# Fitting a minibinder to a putative gamma-glutamylcyclotransferase

The starting design is a 63-residue minibinder that lays its first helix and its N-terminal loop against a putative gamma-glutamylcyclotransferase from Sordariales. Every structure and binding outcome here is a model's prediction, not an experimental finding.

The target sequence, possibly one domain of the protein: MVERLRLGQIPGYPEPEPPSTSNKPTPPDNNNNNNNNNNNNSGNQNRLEPYTFFFYGSLMDPQVLMKVAKLDKQPDLQDVWVEGFEMKIWAGMYPVLLPTSNTTDDNSAGTRHRIKGKAWHASTIDQCLRLQRYETSAYKATTCRLYHPGGGEPTNGLVFVWARDPGSDELADGGFDLEHWQKAYKPTYFPV

The starting binder: PPPEGFKDEDEGNLSPEEEEAMLNFLVTLVYAYGLEHDPEVANMDEPAVKAYLHEIIKKLLNQ

Co-folded model of the target and the binder:
């Protein structure tokens, strides 16, 4: 008797049904950036892909990622972006993402829908746990859609977002500039 | 990234808050990774899955 306790069948949790509500291979028309017709990358050809993470801060630096995740060779980082988030700055230097709500659509900071970053495919659970340890309890992983500059269907990934009070006074307006971080902070935190 | 810089050594002390964050992260991975095909998890309720994942985390962090 499969139990109500399979992860998708836990009472009180949303069922992660495949998009079986529409059994048709009618792909959703991806109307933002328009790109492909009729593709469901994550749904069609996906088997168990390695975990894909979206980075928007210091982990975009390949040497930082190598040290944090204990990689033996330079990681393959792909340019991507996410939408549905806004960026704030914690403690003067650390970028965080917060999900935007539909009611937060305003013409200023709330309308910035595209956050550029890098995608990386982790291949082991240990690598994933090291990322969470590096991010600390200040961040939590959530799902996101990864958009690719060359076009194609968006893919699925995980993003570390702010895990604490979204209204905290610790958060300020601002953005993250990797090259500036690499010059101003990287030598202190990751000395050669 | 932590404010005091990166510690890459496991000194064996996650605070209770850090342990909870790690447990929640593993639950997120189970959903994203699709471990529902694992027979060990298929017959567990959520508290049992969390206890199972907690044991795995302790092994990985103490290695």
């Amino acid at each position: 008797m499969v139990e109500r306790l399979r992860l998708g069948q836990i009472p009180g949790y949303p069922e992660p049904e495949p998009p079986s509500t529409s059994n048709k291979p009618t792909p959703p028309d991806n109307n933002n950036n328009n790109n492909n017709n009729n593709n469901n990358n994550s749904g069609n050809q996906n088997r168990l892909e390695p975990y894909t993470f979206f980075f928007y801060g210091s982990l975009m630096d390949p040497q930082v990622l190598m040290k944090v995740a204990k990689l033996d060779k330079q990681p393959d980082l792909q340019d991507v972006w996410v939408e549905g988030f806004e960026m704030k700055i914690w403690a003067g230097m650390y970028p965080v993402l917060l999900p935007t709500s539909n009611t937060t659509d305003d013409n200023s900071a709330g309308t910035r829908h595209r956050i550029k970053g890098k995608a990386w495919h982790a291949s082991t659970i240990d690598q994933c746990l090291r990322l969470q340890r590096y991010e600390t309890s200040a961040y939590k992983a959530t799902t996101c859609r990864l958009y690719h500059p060359g076009g194609g269907e968006p893919t699925n990934g995980l993003v570390f977002v702010w895990a604490r009070d979204p209204g905290s006074d610790e958060l300020a307006d601002g953005g993250f500039d990797l090259e500036h971080w690499q010059k101003a902070y990287k030598p202190t935190y990751f000395p050669v | 990234p932590p404010p005091e810089g990166f510690k890459d050594e496991d000194e064996g002390n996650l605070s209770p808050e850090e342990e909870e964050a790690m447990l929640n992260f593993l639950v997120t991975l189970v959903y994203a990774y699709g471990l529902e095909h694992d027979p060990e998890v298929a017959n567990m309720d959520e508290p049992a899955v969390k206890a199972y994942l907690h044991e795995i985390i302790k092994k990985l962090l103490n290695q």

From the first helix, the binder's Phe25 sits among the target's Phe53, Cys128, Leu129, Gln132, Ala141 and Phe160. The binder's opening prolines rest against the target's Trp90, Tyr94 and Tyr134. Each step mutates the best design so far, the incumbent, and is compared with it.

## The third helix and the N-terminal loop

What does changing leucine 60 to isoleucine do in the third helix? The design is more likely to bind, by the model. Leu60 only grazes the target's Leu129, whereas Ile60, in a shifted pose, packs against the target's Leu5, Gln9 and Ile10. The differently branched side chain may fit this largely greasy stretch better. The mutation joins the incumbent.

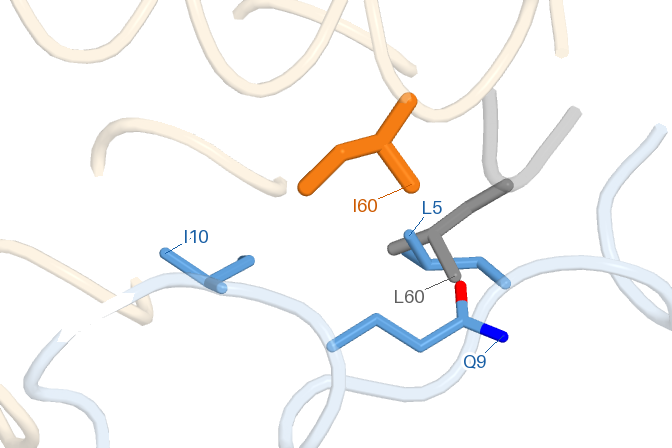
Leucine 60 to isoleucine near the target's Leu5, Gln9 and Ile10, with the old side chain gray, the new one orange and target residues blue. These views use one predicted model apiece and draw its polar contacts as dashes; the text follows the consensus of the predictions, so the two can differ.

How does proline 1 to glycine fare at the tip of the loop? The predicted chance of binding is about the same, so the incumbent stays. Pro1 lies against the target's Tyr94, Tyr134 and Tyr139, while Gly1 makes a backbone hydrogen bond to the target's Glu135. The exchange appears roughly even.

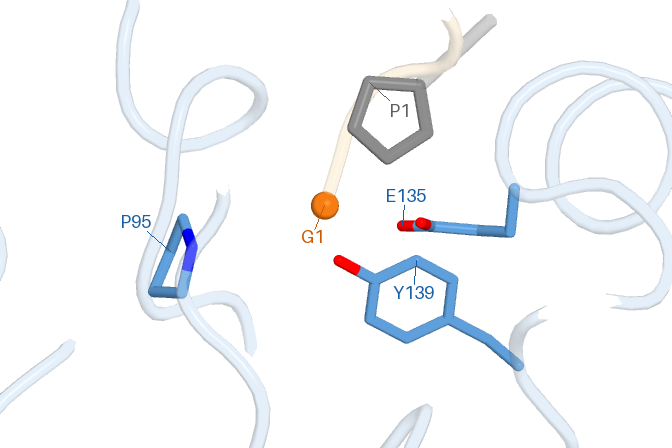
Proline 1 to glycine, with the target's Pro95, Glu135 and Tyr139.

What about phenylalanine 6 to tyrosine? The model sees little difference, and the mutation is set aside. The ring keeps the target's Tyr134 and trades its Val68 for its Arg133, while the binder's Glu9 gains a salt bridge to the target's Arg130. Either aromatic ring seems to serve.

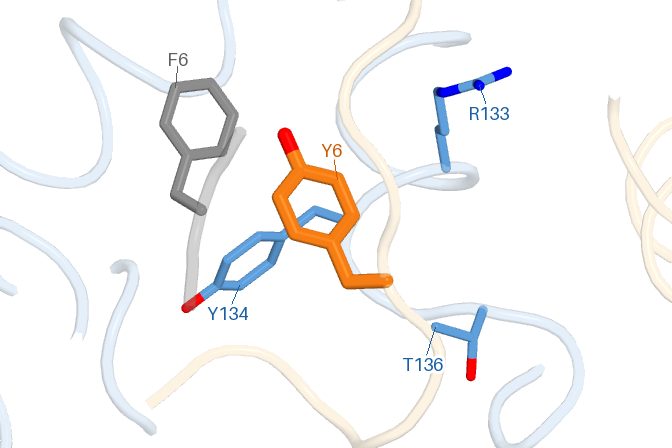
Phenylalanine 6 to tyrosine, with the target's Arg133, Tyr134 and Thr136.

## Between the loop and the first helix

What follows from glutamate 4 to aspartate, leucine 29 to isoleucine and aspartate 38 to serine? By the model, binding is about as likely as before, and none is kept. Ile29 packs against the target's Tyr51, Ile125 and Cys128, which Leu29 only brushes, but the binder's Ile60 loses the target's Ile10. Positions 4 and 38 make little contact in either form.

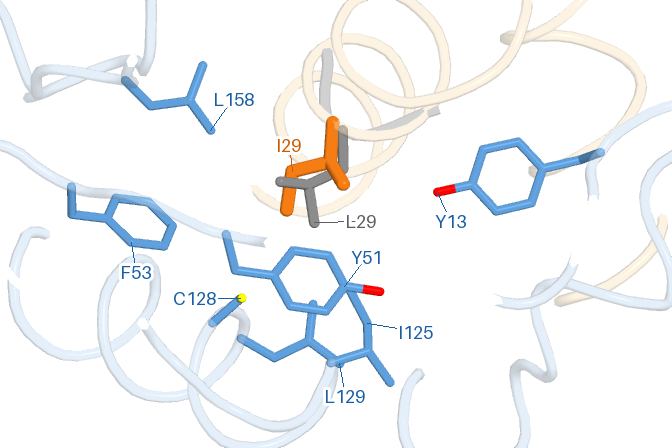
Leucine 29 to isoleucine, with target residues including Tyr51, Ile125 and Cys128.

How do glycine 5 to alanine, aspartate 8 to glutamate and glutamate 17 to aspartate work together? The prediction hardly moves, and the incumbent holds. The longer Glu8 reaches a salt bridge with the target's Lys67, and Ala5 skims the target's Tyr189. The pose shifts, and both the shortened Asp17 and the binder's Glu18 lose hydrogen bonds to the target's Ser137. Gains and losses may cancel.

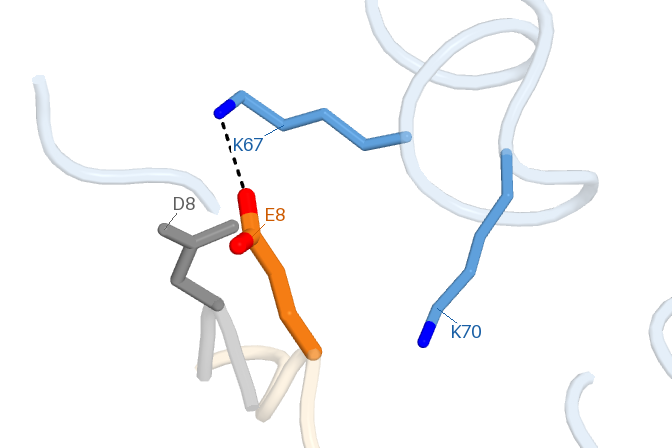
Aspartate 8 to glutamate, with the target's Lys67 and Lys70.

What happens with proline 2 to arginine? The design is about as likely to bind, by the model, and is not adopted. Pro2 packs on the target's Tyr134 and hydrogen-bonds through its backbone to the target's Tyr94, while Arg2 hardly meets either. The binder's Glu17 also leaves the target's Ser137. The contacts don't explain why these losses cost so little.

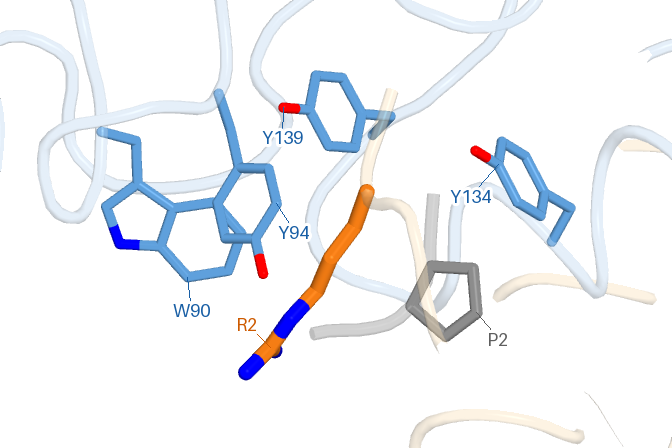
Proline 2 to arginine, with the target's Trp90, Tyr94, Tyr134 and Tyr139.

## The face of the first helix

What does trimming leucine 29 to alanine do? Predicted binding stays level, and Leu29 remains. The pose shifts, and Ala29 packs against the target's Leu48 and Tyr51, with a backbone hydrogen bond to the latter. The binder's Phe25 gains the target's Leu158, while its Glu18 loses the target's Thr136 and Ser137. Position 29 apparently needs little bulk.

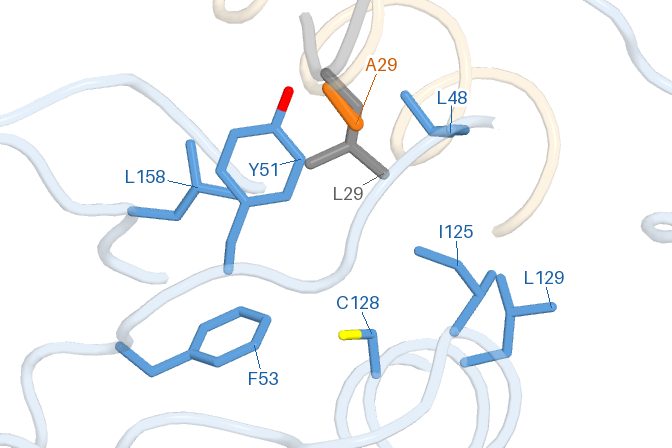
Leucine 29 to alanine, with target residues including Leu48, Tyr51 and Leu158.

What comes of aspartate 10 to tyrosine, methionine 22 to phenylalanine and tyrosine 33 to isoleucine? The model finds this design less likely to bind, and it is dropped. Tyr10 gains packing on the target's Arg130 and Arg133, and Phe22 keeps the methionine's partners. But Tyr33 spans the target's Leu48 through Tyr51 and hydrogen-bonds to the backbone of its Thr52, while Ile33 holds nothing steadily. Losing that long polar ring is a plausible cause, though the pose also shifts and no mutation is tested alone.

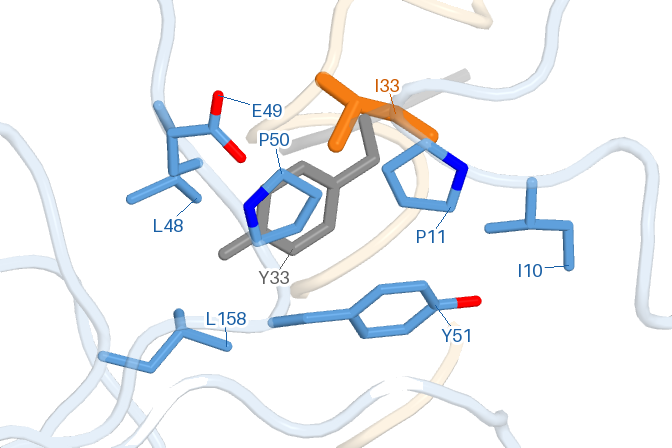
Tyrosine 33 to isoleucine, with target residues including Leu48, Glu49, Pro50 and Tyr51.

How does the binder respond to glutamate 4 to alanine, leucine 14 to methionine and phenylalanine 25 to lysine? It is far less likely to bind, by the model, and is discarded. No reliable pose emerges, so only the old contacts can guide us. Glu4 is marginal, Leu14 leans on the target's Arg133, and Phe25 fills a mostly hydrophobic pocket. Burying a charge there would be costly, which makes Lys25 the leading suspect.

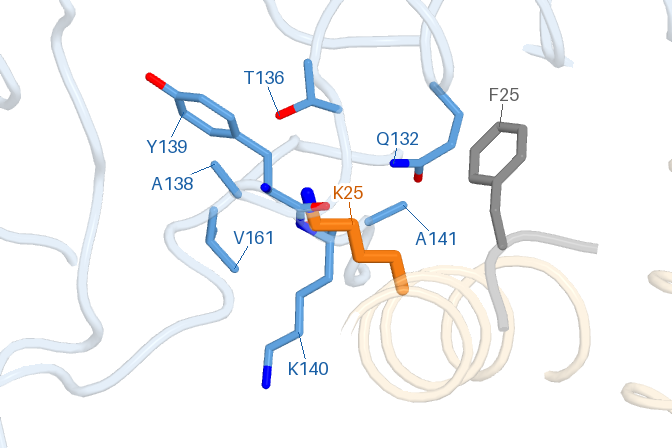
Phenylalanine 25 to lysine, with target residues including Gln132, Tyr139 and Ala141.

And leucine 14 to aspartate, leucine 26 to proline and isoleucine 57 to threonine? Predicted binding becomes far less likely, and the incumbent stands. The model cannot place this variant with confidence. The original side chains all pack on the target: Leu14 on Arg133, Leu26 on Leu5 and Leu129, and Ile57 on Ile10. Proline may disrupt the first helix, and the other mutations replace greasy groups with polar ones, so the blame cannot be assigned.

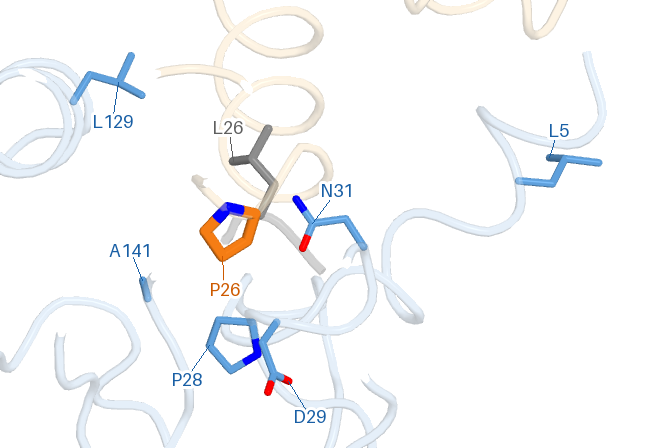
Leucine 26 to proline, with target residues including Leu5 and Leu129.

## The two ends of the interface

What do proline 1 to glycine, phenylalanine 6 to tyrosine and glycine 34 to leucine do in combination? This design is far more likely to bind, by the model, and becomes the incumbent. Gly34 only grazes the target's Tyr13, whereas Leu34 packs against its Gly12. Gly1 gives up the proline's packing, and Tyr6 lies on the target's Arg133 and Tyr134.

In the shifted pose, the binder's Pro3 gains the target's Glu135 and Tyr139, and its Asp8 makes a backbone hydrogen bond to the target's Arg133, although its Glu18 loses its hold. The first two mutations change little singly, which points to Leu34, a residue that both adds nonpolar surface and suits a helix better than glycine. It is never tried alone, however, so the combination may matter.

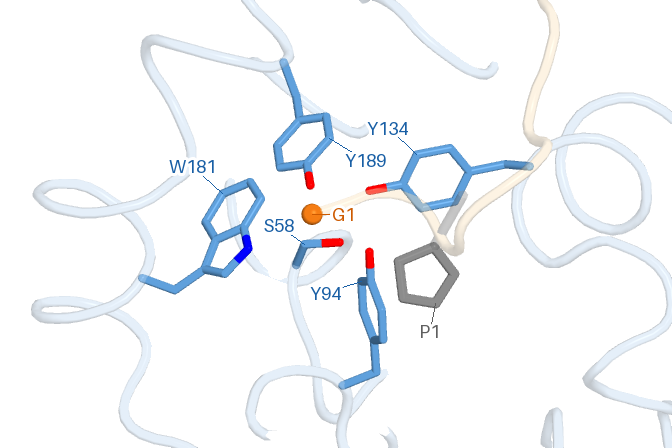
Proline 1 to glycine, with the target's Ser58, Tyr94, Tyr134, Trp181 and Tyr189.

What about histidine 37 to tyrosine, further along the first helix? The modelled chance of binding is essentially unchanged, and His37 stays. It only skims the target's Glu49, and Tyr37 finds no lasting partner, so this position seems to lie outside the working interface.

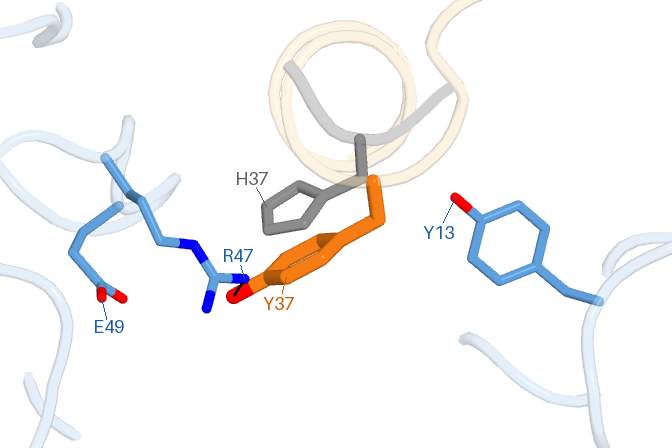
Histidine 37 to tyrosine, with the target's Tyr13, Arg47 and Glu49.

## Along the first helix and back to the loop

What is the effect of alanine 21 to glycine? By the model, binding is less likely, so Ala21 is retained. Its methyl group packs on the target's Ser137, while Gly21 merely brushes the target's Gln132. The binder's Pro3 and Asp8 also lose their recently gained contacts. Glycine probably removes a snug fit and loosens the helix.

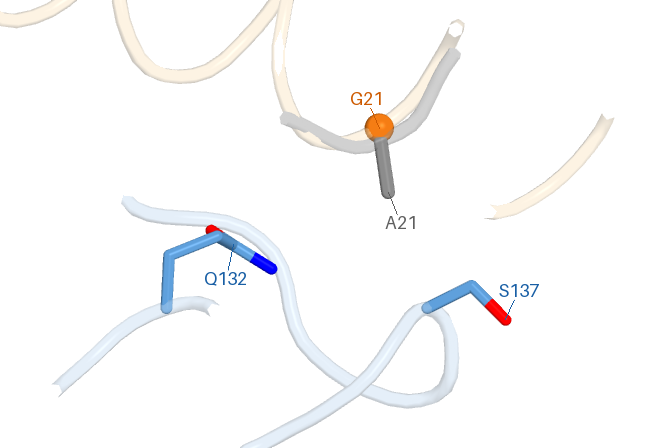
Alanine 21 to glycine, with the target's Gln132 and Ser137.

Where do proline 3 to methionine, leucine 29 to valine and histidine 37 to asparagine lead? They make binding less likely in the model and are not kept. Met3 leaves the target's Trp90, Glu135 and Tyr139 for other aromatics, including Trp181 and Phe190, and the binder's Pro2 changes partners too. Val29 still packs on the target's Tyr51 but loses the backbone hydrogen bond, and Asn37 has no firm contact. Since positions 29 and 37 tolerate other mutations, the loop may be missing its rigid proline.

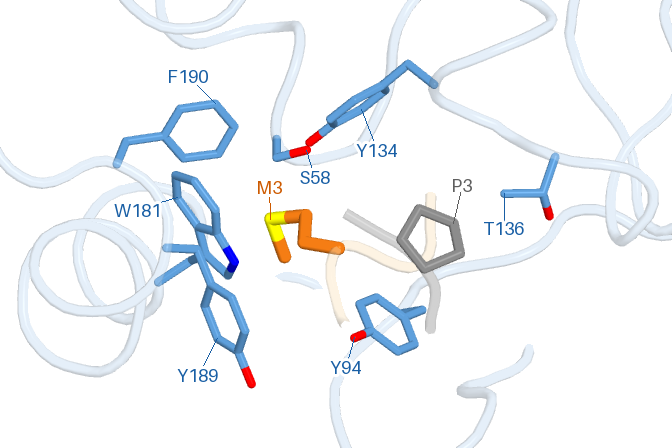
Proline 3 to methionine, with target residues including Tyr94, Tyr134, Trp181 and Phe190.

What happens on changing lysine 7 to glutamate, leucine 34 to glutamate and leucine 61 to glutamate? The design is less likely to bind, by the model, and the incumbent remains. The pose shifts, Glu7 loses the backbone hydrogen bond to the target's Arg133, and Glu34 comes off the target's Gly12. Position 61 loses a faint contact with the target's Leu5. A charge may suit the site of Leu34 poorly, but any of these mutations could contribute.

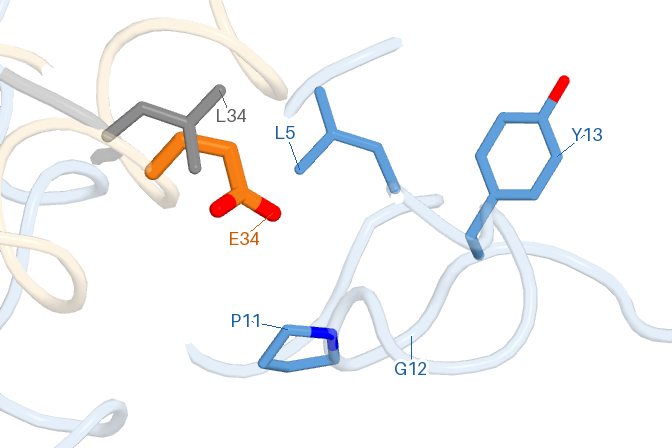
Leucine 34 to glutamate, with the target's Leu5, Pro11, Gly12 and Tyr13.

How about tyrosine 6 to aspartate, phenylalanine 25 to tyrosine and isoleucine 57 to leucine? The model rates binding less likely, and all are dropped. Tyr25 keeps the pocket contacts and adds a hydrogen bond to the backbone of the target's Cys128, while Leu57 keeps the target's Ile10 and adds its Leu5. Asp6, however, lets go of the target's Arg133 and Tyr134, and the binder's Pro2 and Asp8 lose backbone hydrogen bonds. The missing ring may unseat the loop, though burying a hydroxyl at 25 could also carry a cost.

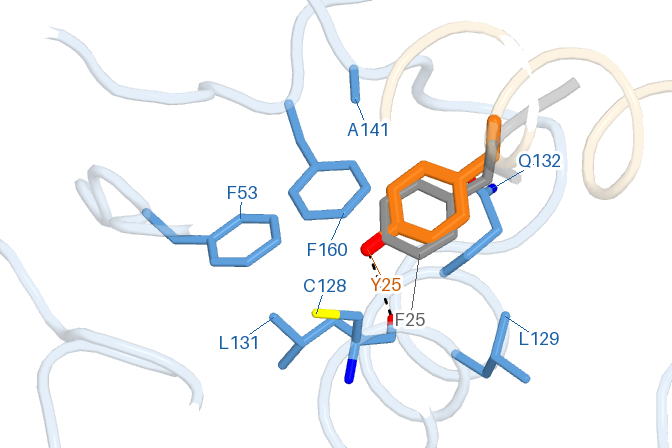
Phenylalanine 25 to tyrosine, with target residues including Phe53, Cys128 and Phe160.

What does glutamate 18 to proline do early in the first helix? Binding is predicted to be less likely, so Glu18 stays. Both residues only skim the target's Ser137, but the binder's Glu17 loses its hydrogen bond there, its Met22 leaves the target's Leu129, and its Asp8 loses a backbone hydrogen bond. Despite new packing further along, proline may be distorting how the helix sits.

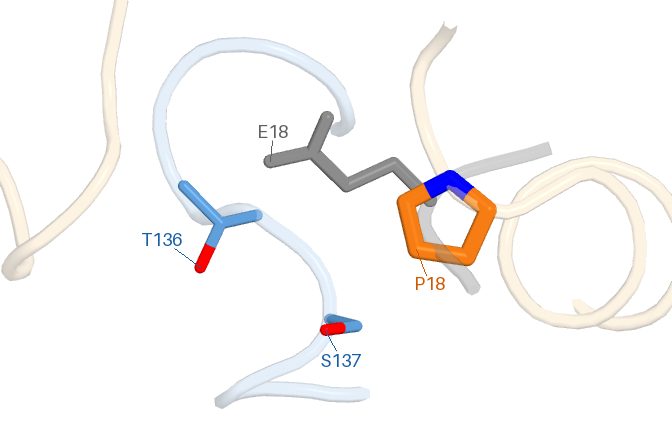
Glutamate 18 to proline, with the target's Thr136 and Ser137.

What results from phenylalanine 25 to leucine, threonine 28 to glutamate and tyrosine 52 to phenylalanine? The variant is less likely to bind, by the model, and is not adopted. Leu25 keeps the target's Phe53, Cys128 and Leu129 but no longer reaches its Gln132, Ala141 or Phe160. Glu28 adds hydrogen bonds to the target's Thr143, and position 52 contributes little either way. The binder's Glu9 and Glu17 lose their polar links. An underfilled pocket is a reasonable explanation, though it is not isolated.

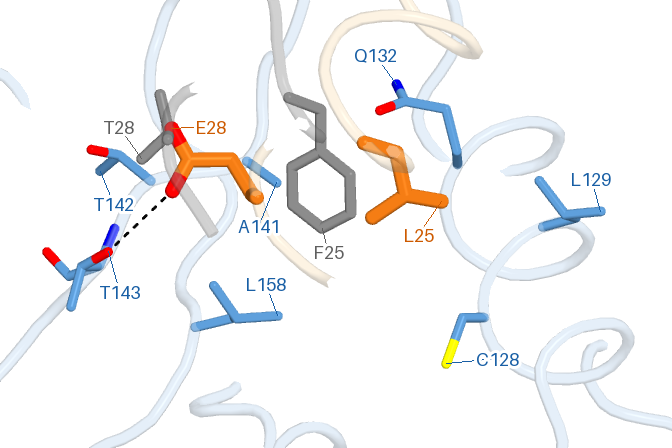
Phenylalanine 25 to leucine and threonine 28 to glutamate, with target residues including Cys128, Leu129, Ala141 and Thr143.

## The whole interface

The best design carries leucine 60 to isoleucine, proline 1 to glycine, phenylalanine 6 to tyrosine and glycine 34 to leucine. By the model, it is far more likely to bind than the start, and its predicted interface is confident.

Its sequence is: GPPEGYKDEDEGNLSPEEEEAMLNFLVTLVYAYLLEHDPEVANMDEPAVKAYLHEIIKKILNQ

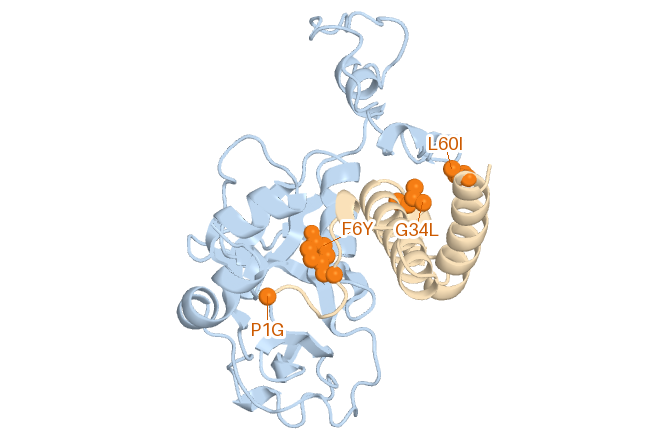
The final complex, with the target pale blue, the binder pale orange and side chains that differ from the start as orange spheres.

The predictions favor a helix with phenylalanine at 25, filling the pocket between the target's Phe53, Leu129 and Phe160. Every replacement fares worse, though always alongside other mutations. Around it, they favor the binder's Ala21 against the target's Ser137, and nonpolar side chains at 22 and 26 against the target's Leu129. The target's N-terminal stretch, from Gln9 to Pro14, appears to want aromatic or greasy partners, supplied by the binder's Val30, Tyr33, Leu34, Ile57 and Ile60.

In the binder's loop, the predictions favor proline at 3, an aromatic ring at 6 beside the target's Tyr134, and backbone hydrogen bonds to the target's Arg133. Binder positions 1, 2, 29 and 37 look more forgiving. The mutations to avoid, by the model, are glycine or proline along the contacting part of the first helix, and charges in place of the packed side chains at 6, 14, 25 and 34, although the evidence against those charges comes only from combined mutations.